# Side-chain substitutions in a minibinder for Nosema thioredoxin-like protein 4A

The target, thioredoxin-like protein 4A from Nosema (possibly a single domain of it): MYYNPLTTIDDINNVVSSNSNTLVIIRIGDISDPLTVSFDELLFRIKNKISKFVKIYFCENIPEVVKGLGLSSSCLLIFYNNHLLEFNIENEIQNYIDFLFEDEEMIEILEECYEVGRKGKKIVKINIK

The starting design, a 78-residue minibinder: MIKLEYKDEKEKAKEHIKALRFLLSPDDNGEPYFDQYPEEQKKNIKKRLKELAEEIEKVDPELAKEYKELLKELFKQN

Modelled complex:
């Protein structure tokens, strides 16, 4: 069962700050983007494999967040101990995931996020096949 | 790398139909995935799905017919 939906930036800050030593995934999206449900489908499929070290929250588009992060689509934000993780994908840095990965790839990425965060680092390298 | 880039509005409408079919689908325990969202979120999703039906109608009436039949099924369960 997923937690209650987040609707404000204060909601995001509260859940991020209240979850220590675990990954926090914030799925940003509105149903008008089909990618929103695609992310939820992926997260539903893998939740039992990642529940030990990940908390998942759904969030609708919040104008300040969309504008502030330059979001053009539904995406995942991943935090660890109040730090928004960044992703190095083909030598480009972004602070969100707007790609659909296969189940096992996403699990591996989240395990790497956890290791990076535990070491106090902020950048996660993602290799695209 | 899978980024959803729609060739046109018709392809986007097809993706919306796939999304709605997933929401109607049961999990391993027989519970529809849509019912697993919190009640307040389900309310917002239903509202947005109704609005999308009108958008899809403007793009392709046959796809809209398929979408509306799925939407009717979703609302019957809720």

The site centred on a helical stretch of the target running through Pro34, Val37, Asp40, Glu41 and Phe44. Around it lay Phe58 on a strand and loops carrying Pro5, Asp30 to Ser32, and Asp98 to Phe101. The binder met this surface with its N-terminal tail, its first two helices and the loop between them.

All structures and outcomes here are model predictions, and none has been checked by experiment. Each design was made from, and compared with, the best one so far, called the parent.

## The tail, the loop and helix 2

The first design combined Lys3Glu, Glu15Ile and Tyr37Leu, and predicted affinity stayed about the same. The binder, however, settled into a different pose. Its residue 3 gave up a salt bridge to target Asp98 and contact with Phe99, while residue 15 moved from target Pro34 to Leu100. Binder Tyr37 had hydrogen-bonded to target Asp40 and lain against Phe44 and Phe58, whereas the leucine touched target Tyr3. With the pose changed, the tie said little about any single substitution, and the starting design remained the parent.

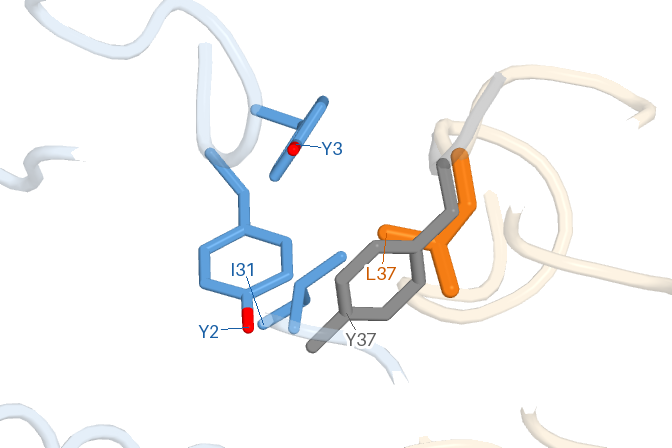
Tyr37Leu near target Tyr2, Tyr3 and Ile31, with the old binder laid onto the new pose; in the close-ups, old side chains are gray, new ones orange and target residues blue. These views use one predicted model apiece and draw its polar contacts as dashes; a bond that most other predictions lack is treated as absent in the text.

Gln41Val and Arg48Lys, both in helix 2, also left predicted affinity level. The valine kept the glutamine's contacts with target Pro5 and Phe58. The lysine preserved the arginine's salt bridge to target Asp30, formed another with Glu60 and touched Ile31, but binder Asn44 lost its hydrogen bond to that same Glu60. Gains and losses may have cancelled, and neither substitution was kept.

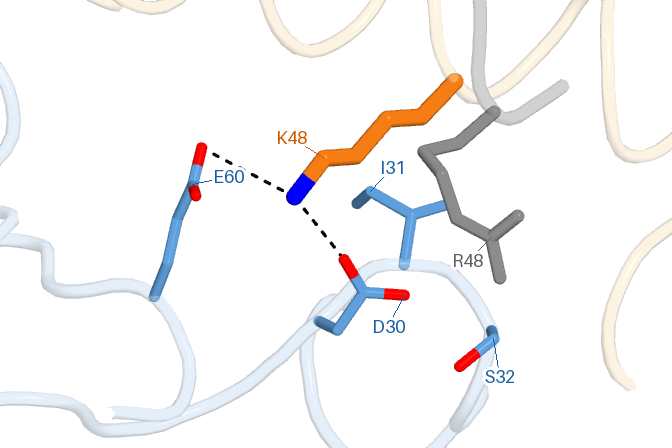
Arg48Lys beside target Asp30, Ile31, Ser32 and Glu60.

With Arg48Gln alone, predicted affinity increased. The salt bridge to target Asp30 disappeared, and the glutamine instead rested against Ile31 and hydrogen-bonded to its backbone. Exposed salt bridges often contribute little because water competes for both charges, so a shorter, neutral side chain fitted to the target's main chain was plausibly the better bargain. This design became the parent.

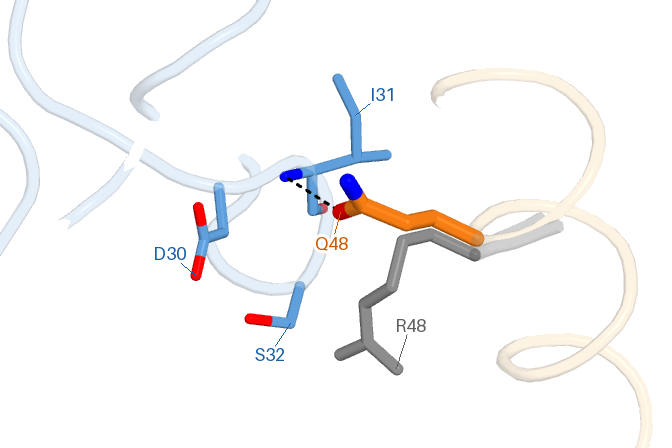
Arg48Gln with target Asp30, Ile31 and Ser32.

## The N-terminal tail and helix 1

At the tip of the binder's tail, Met1Val made no appreciable difference to predicted affinity. Valine reached the same target residues as methionine: Phe99, Phe101 and Ile128. This greasy patch apparently accepted either hydrophobic shape, and the parent kept its methionine.

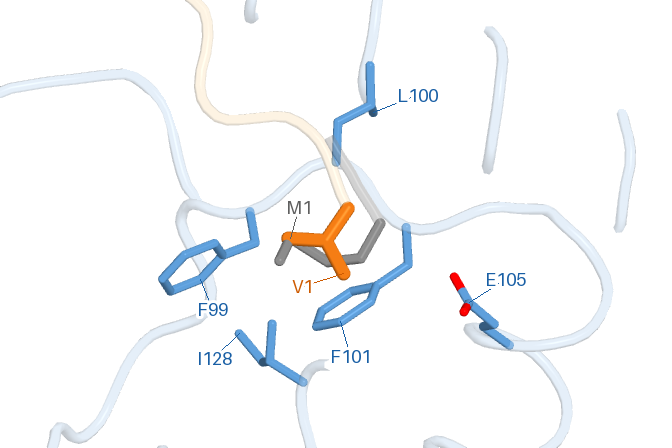
Met1Val among target Phe99, Leu100, Phe101, Glu105 and Ile128.

Predicted affinity also held steady for Leu20Ile in helix 1. Neither isomer made lasting contact with the target. Elsewhere, binder Tyr6 lost a hydrogen bond to the backbone of target Leu35, at no evident cost. The substitution was dropped.

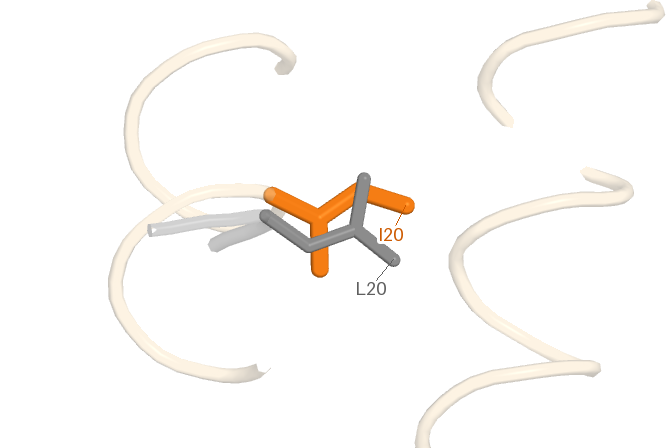
Leu20Ile, with no target residue near enough to be drawn.

Tyr6Ile, back in the tail, produced another tie in predicted affinity and was not adopted. The tyrosine had lain against target Pro34 and made that hydrogen bond to Leu35, while the isoleucine only grazed Pro34. Losing so much with so little effect suggested that position 6 was peripheral to the interface.

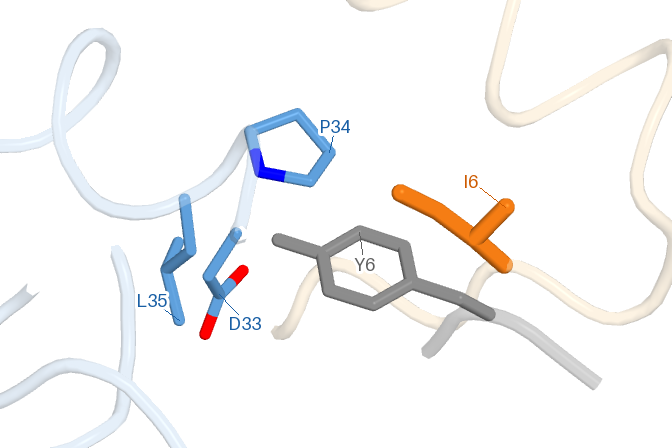
Tyr6Ile next to target Asp33, Pro34 and Leu35.

## Around target Phe44 and Leu100

Pairing Phe22His in helix 1 with Tyr33Leu in the loop decreased predicted affinity. Binder Phe22 had spanned target Val37, Glu41 and Phe44, but histidine engaged only Glu41, to which it hydrogen-bonded. Leu33 kept the tyrosine's contact with target Phe44 and added Glu41, while binder Tyr37 slipped off Phe58. Poorer coverage of the hydrophobic surface was a likely cause, though the two substitutions could not be separated. Both were discarded.

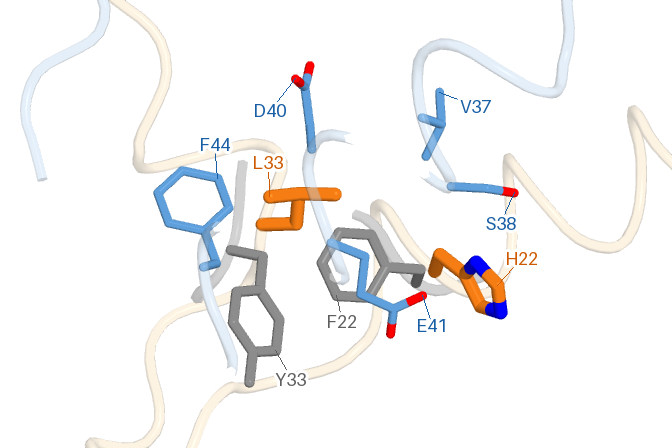
Phe22His and Tyr33Leu facing target Val37, Asp40, Glu41 and Phe44.

Phe22Lys on its own left predicted affinity about where it was. Lysine also let go of target Val37 and Phe44, but it formed a salt bridge with Glu41, and binder Tyr33 picked up contacts with target Glu41 and Arg45. Those additions may have made up for the missing ring. The parent retained Phe22.

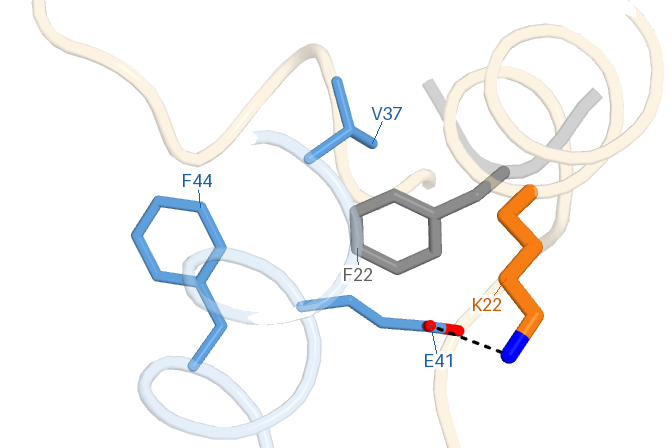
Phe22Lys with target Val37, Glu41 and Phe44.

Ile2Tyr, in the tail, brought an increase in predicted affinity. The isoleucine had held target Leu100 only through a hydrogen bond between their backbones. Tyrosine kept that bond and also settled against the leucine, and binder Leu4 gained contact with target Pro34. The broad ring probably buried nonpolar surface beside an existing anchor point. It was carried forward in the new parent.

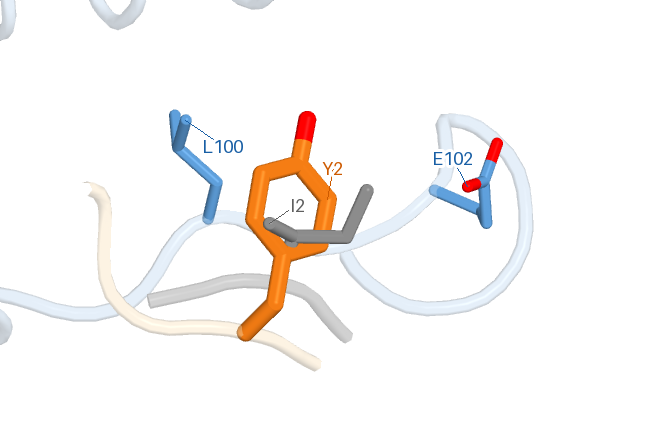
Ile2Tyr beside target Leu100 and Glu102.

Predicted affinity decreased with Phe22Tyr, which was set aside. Although it differed by just a hydroxyl, the tyrosine touched target Glu41 alone and lost Val37 and Phe44. Like histidine earlier, it seemed to surrender the hydrophobic contacts without the compensating salt bridge that lysine had supplied.

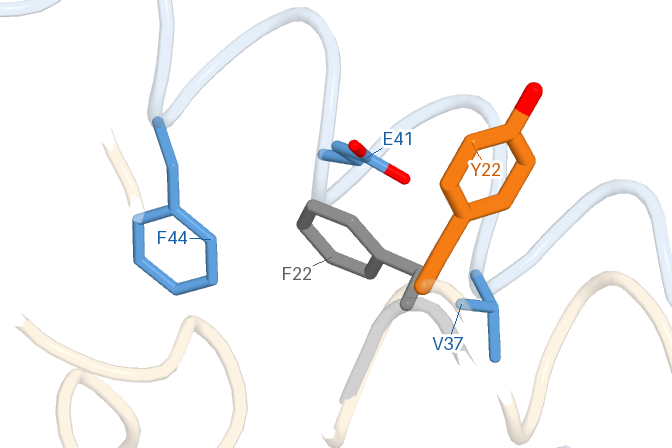
Phe22Tyr against target Val37, Glu41 and Phe44.

The combination of Phe22Pro and Tyr37Arg caused a large decrease in predicted affinity and was rejected. The model could not place this binder with confidence, so there were no new contacts to interpret. In the parent, both rings had touched target Phe44, and Tyr37 had also engaged Asp40 and Phe58. Removing them together, while putting a proline into a helix, could have harmed both the interface and the fold.

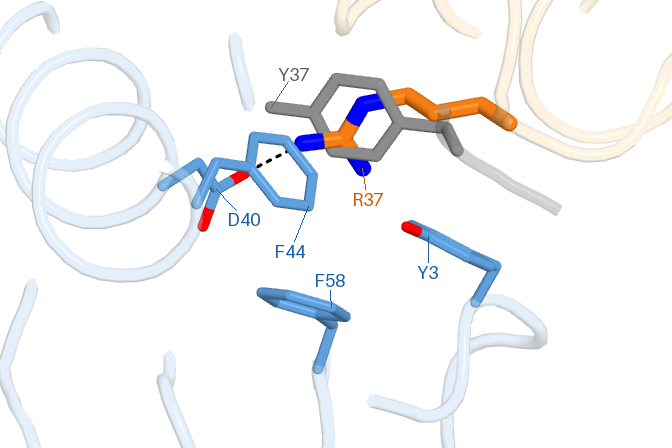
Tyr37Arg with target Tyr3, Asp40, Phe44 and Phe58.

For the loop substitution Gln36Tyr, predicted affinity was essentially unchanged. The glutamine had touched target Phe44 and hydrogen-bonded to Lys47. The tyrosine kept Phe44 and exchanged that bond for contact with the target's Tyr2. Meanwhile binder Tyr37 lost Phe44 and binder Gln41 lost Phe58, so the extra ring seemed to redistribute the packing more than add to it. The parent stood.

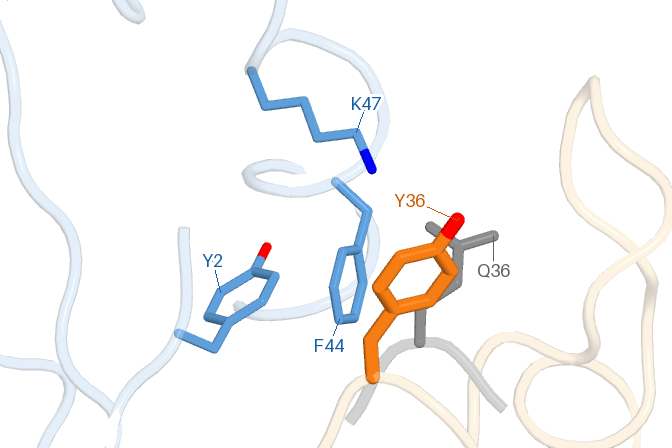
Gln36Tyr among target Tyr2, Phe44 and Lys47.

## The two helices and their connecting loop

Glu39Pro and Lys42Arg, near the start of helix 2, together increased predicted affinity. Neither position made steady contact with the target before or after, so direct contacts did not explain the gain. Nearby, though, binder Gln41 acquired a hydrogen bond to the backbone of target Phe58. Proline often suits the first turn of a helix and may have steadied this one, but neither substitution was tested alone. Both entered the parent.

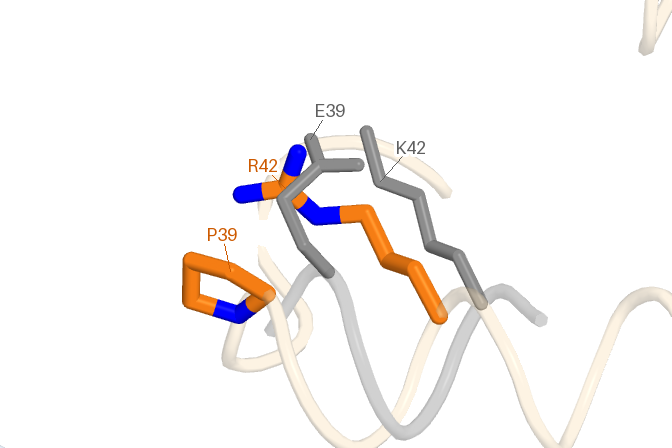
Glu39Pro and Lys42Arg, with no target residue close enough to show.

Predicted affinity decreased sharply when Pro38Ser was combined with Gln48Lys. The binder's loop proline had sat against target Tyr3 and Phe58, whereas serine merely brushed Pro5, and neighbouring binder Tyr37 lost Phe58 as well. At position 48, lysine replaced the glutamine's contact and backbone hydrogen bond at target Ile31 with a salt bridge to Asp30. A looser loop and a weaker hold on Ile31 could each have contributed, and the design was abandoned.

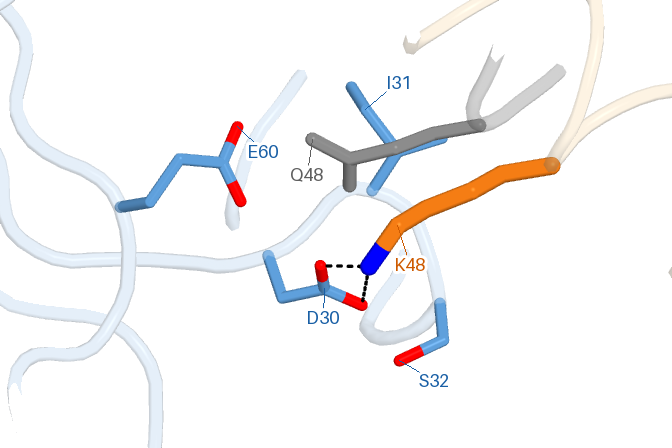
Gln48Lys near target Asp30, Ile31, Ser32 and Glu60.

In helix 1, His16Arg with Ala19Glu likewise gave a large decrease in predicted affinity. The arginine kept the histidine's contacts with target Ser32 and Pro34, including the hydrogen bond to the Ser32 backbone, and added a bond to the backbone of Ile31. The glutamate still touched target Val37, but now put a bulkier, charged group where a methyl had been. Binder Glu15, Leu23 and Leu52 lost their respective contacts with target Pro34, Val37 and Ile31. The larger side chains may have wedged the surfaces apart, though the blame could not be assigned to one. Neither was retained.

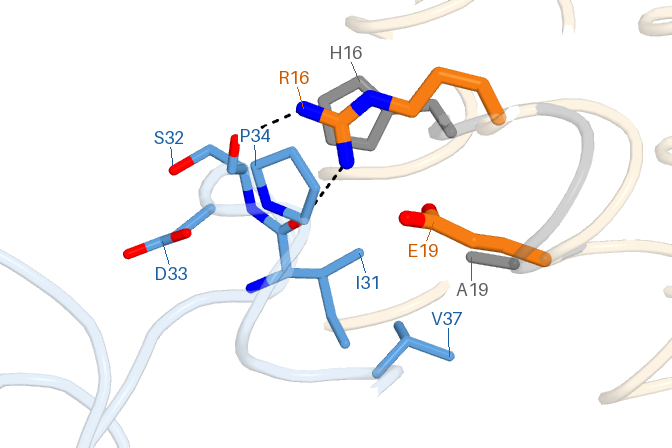
His16Arg and Ala19Glu opposite target Ile31, Ser32, Asp33, Pro34 and Val37.

A design carrying Gln36Tyr, Gln41Val and Tyr67Phe increased predicted affinity, and all three passed into the parent. Binder Tyr36 now lay against target Phe44 and Lys47, without the glutamine's hydrogen bond to the lysine. Val41 gave up the bond to the backbone of target Phe58 but touched both that residue and Pro5, a nonpolar pair that should suit valine. Position 67, in helix 3, stayed clear of the target. The first two substitutions had each appeared in a design that only tied with its parent, so the gain could have come from their combination, the newer background or an indirect effect of Phe67.

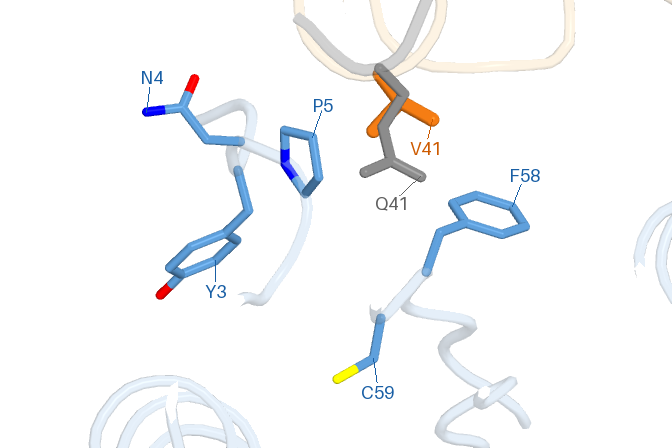
Gln41Val with target Tyr3, Asn4, Pro5 and Phe58.

Gln48Lys, this time by itself, decreased predicted affinity and was not kept. Lysine formed salt bridges with target Asp30 and Glu60 and still touched Ile31, but the hydrogen bond to the Ile31 backbone was gone. This agreed with the earlier comparison against arginine: glutamine's fit to the backbone appeared to be worth more than pairing with the nearby acids.

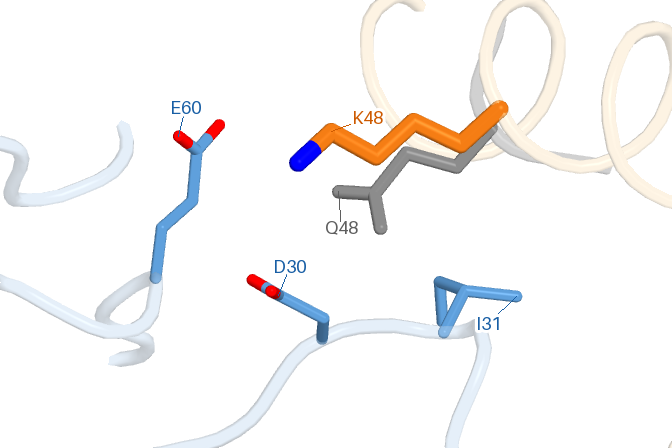
Gln48Lys alongside target Asp30, Ile31 and Glu60.

Asp35Asn, in the binder's loop, had no clear effect on predicted affinity. Neither side chain made steady contact with the target, and removing the charge apparently mattered little there. The parent was left as it was.

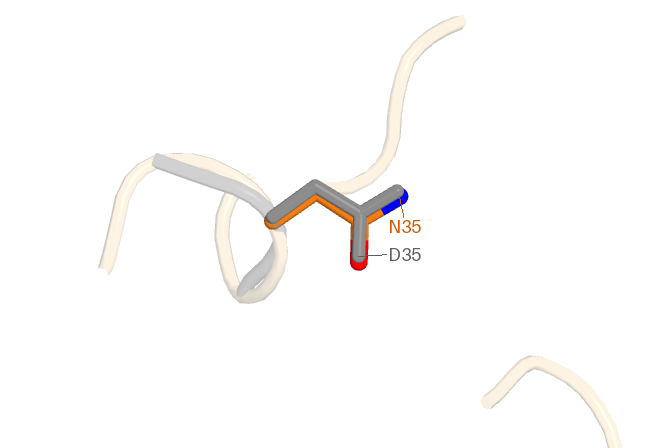
Asp35Asn, with no target residue within drawing range.

## The whole interface

The best design overall was the one that introduced Gln36Tyr, Gln41Val and Tyr67Phe, having inherited Arg48Gln, Ile2Tyr, Glu39Pro and Lys42Arg. Its predicted affinity was far higher than the starting design's, and its interface was modelled with confidence.

Its sequence: MYKLEYKDEKEKAKEHIKALRFLLSPDDNGEPYFDYYPPEVRKNIKKQLKELAEEIEKVDPELAKEFKELLKELFKQN

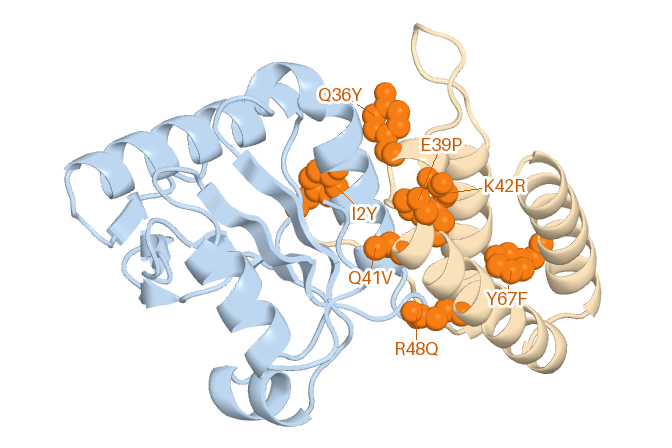
The final complex, with the target in pale blue, the binder in pale orange and the side chains that differ from the start as orange spheres.

The predictions favored covering the target's nonpolar patches while hydrogen-bonding to its exposed backbone. In the binder's tail, that meant a hydrophobic residue at position 1 for target Phe99, Phe101 and Ile128, and tyrosine at position 2 against Leu100. In helix 2, they favored neutral glutamine at position 48, bonded to the backbone of target Ile31, over arginine or lysine.

Around target Phe44 and Phe58, the best model used binder Phe22, Tyr36, Tyr37, Pro38 and Val41, with Tyr37 also hydrogen-bonding to target Asp40. Only position 22 had support for its residue from a single substitution: phenylalanine beat tyrosine, although lysine paired with target Glu41 did about as well. Evidence from combined substitutions favored keeping binder His16 by target Ser32 and Pro34, a small Ala19 against Val37, and Pro39 with Arg42 near the start of helix 2.

The predictions argued against crowding helix 1 with large charged side chains at positions 16 and 19, disrupting the rings at 22 and 37 together, and trading the backbone hydrogen bond at 48 for salt bridges to target Asp30 and Glu60.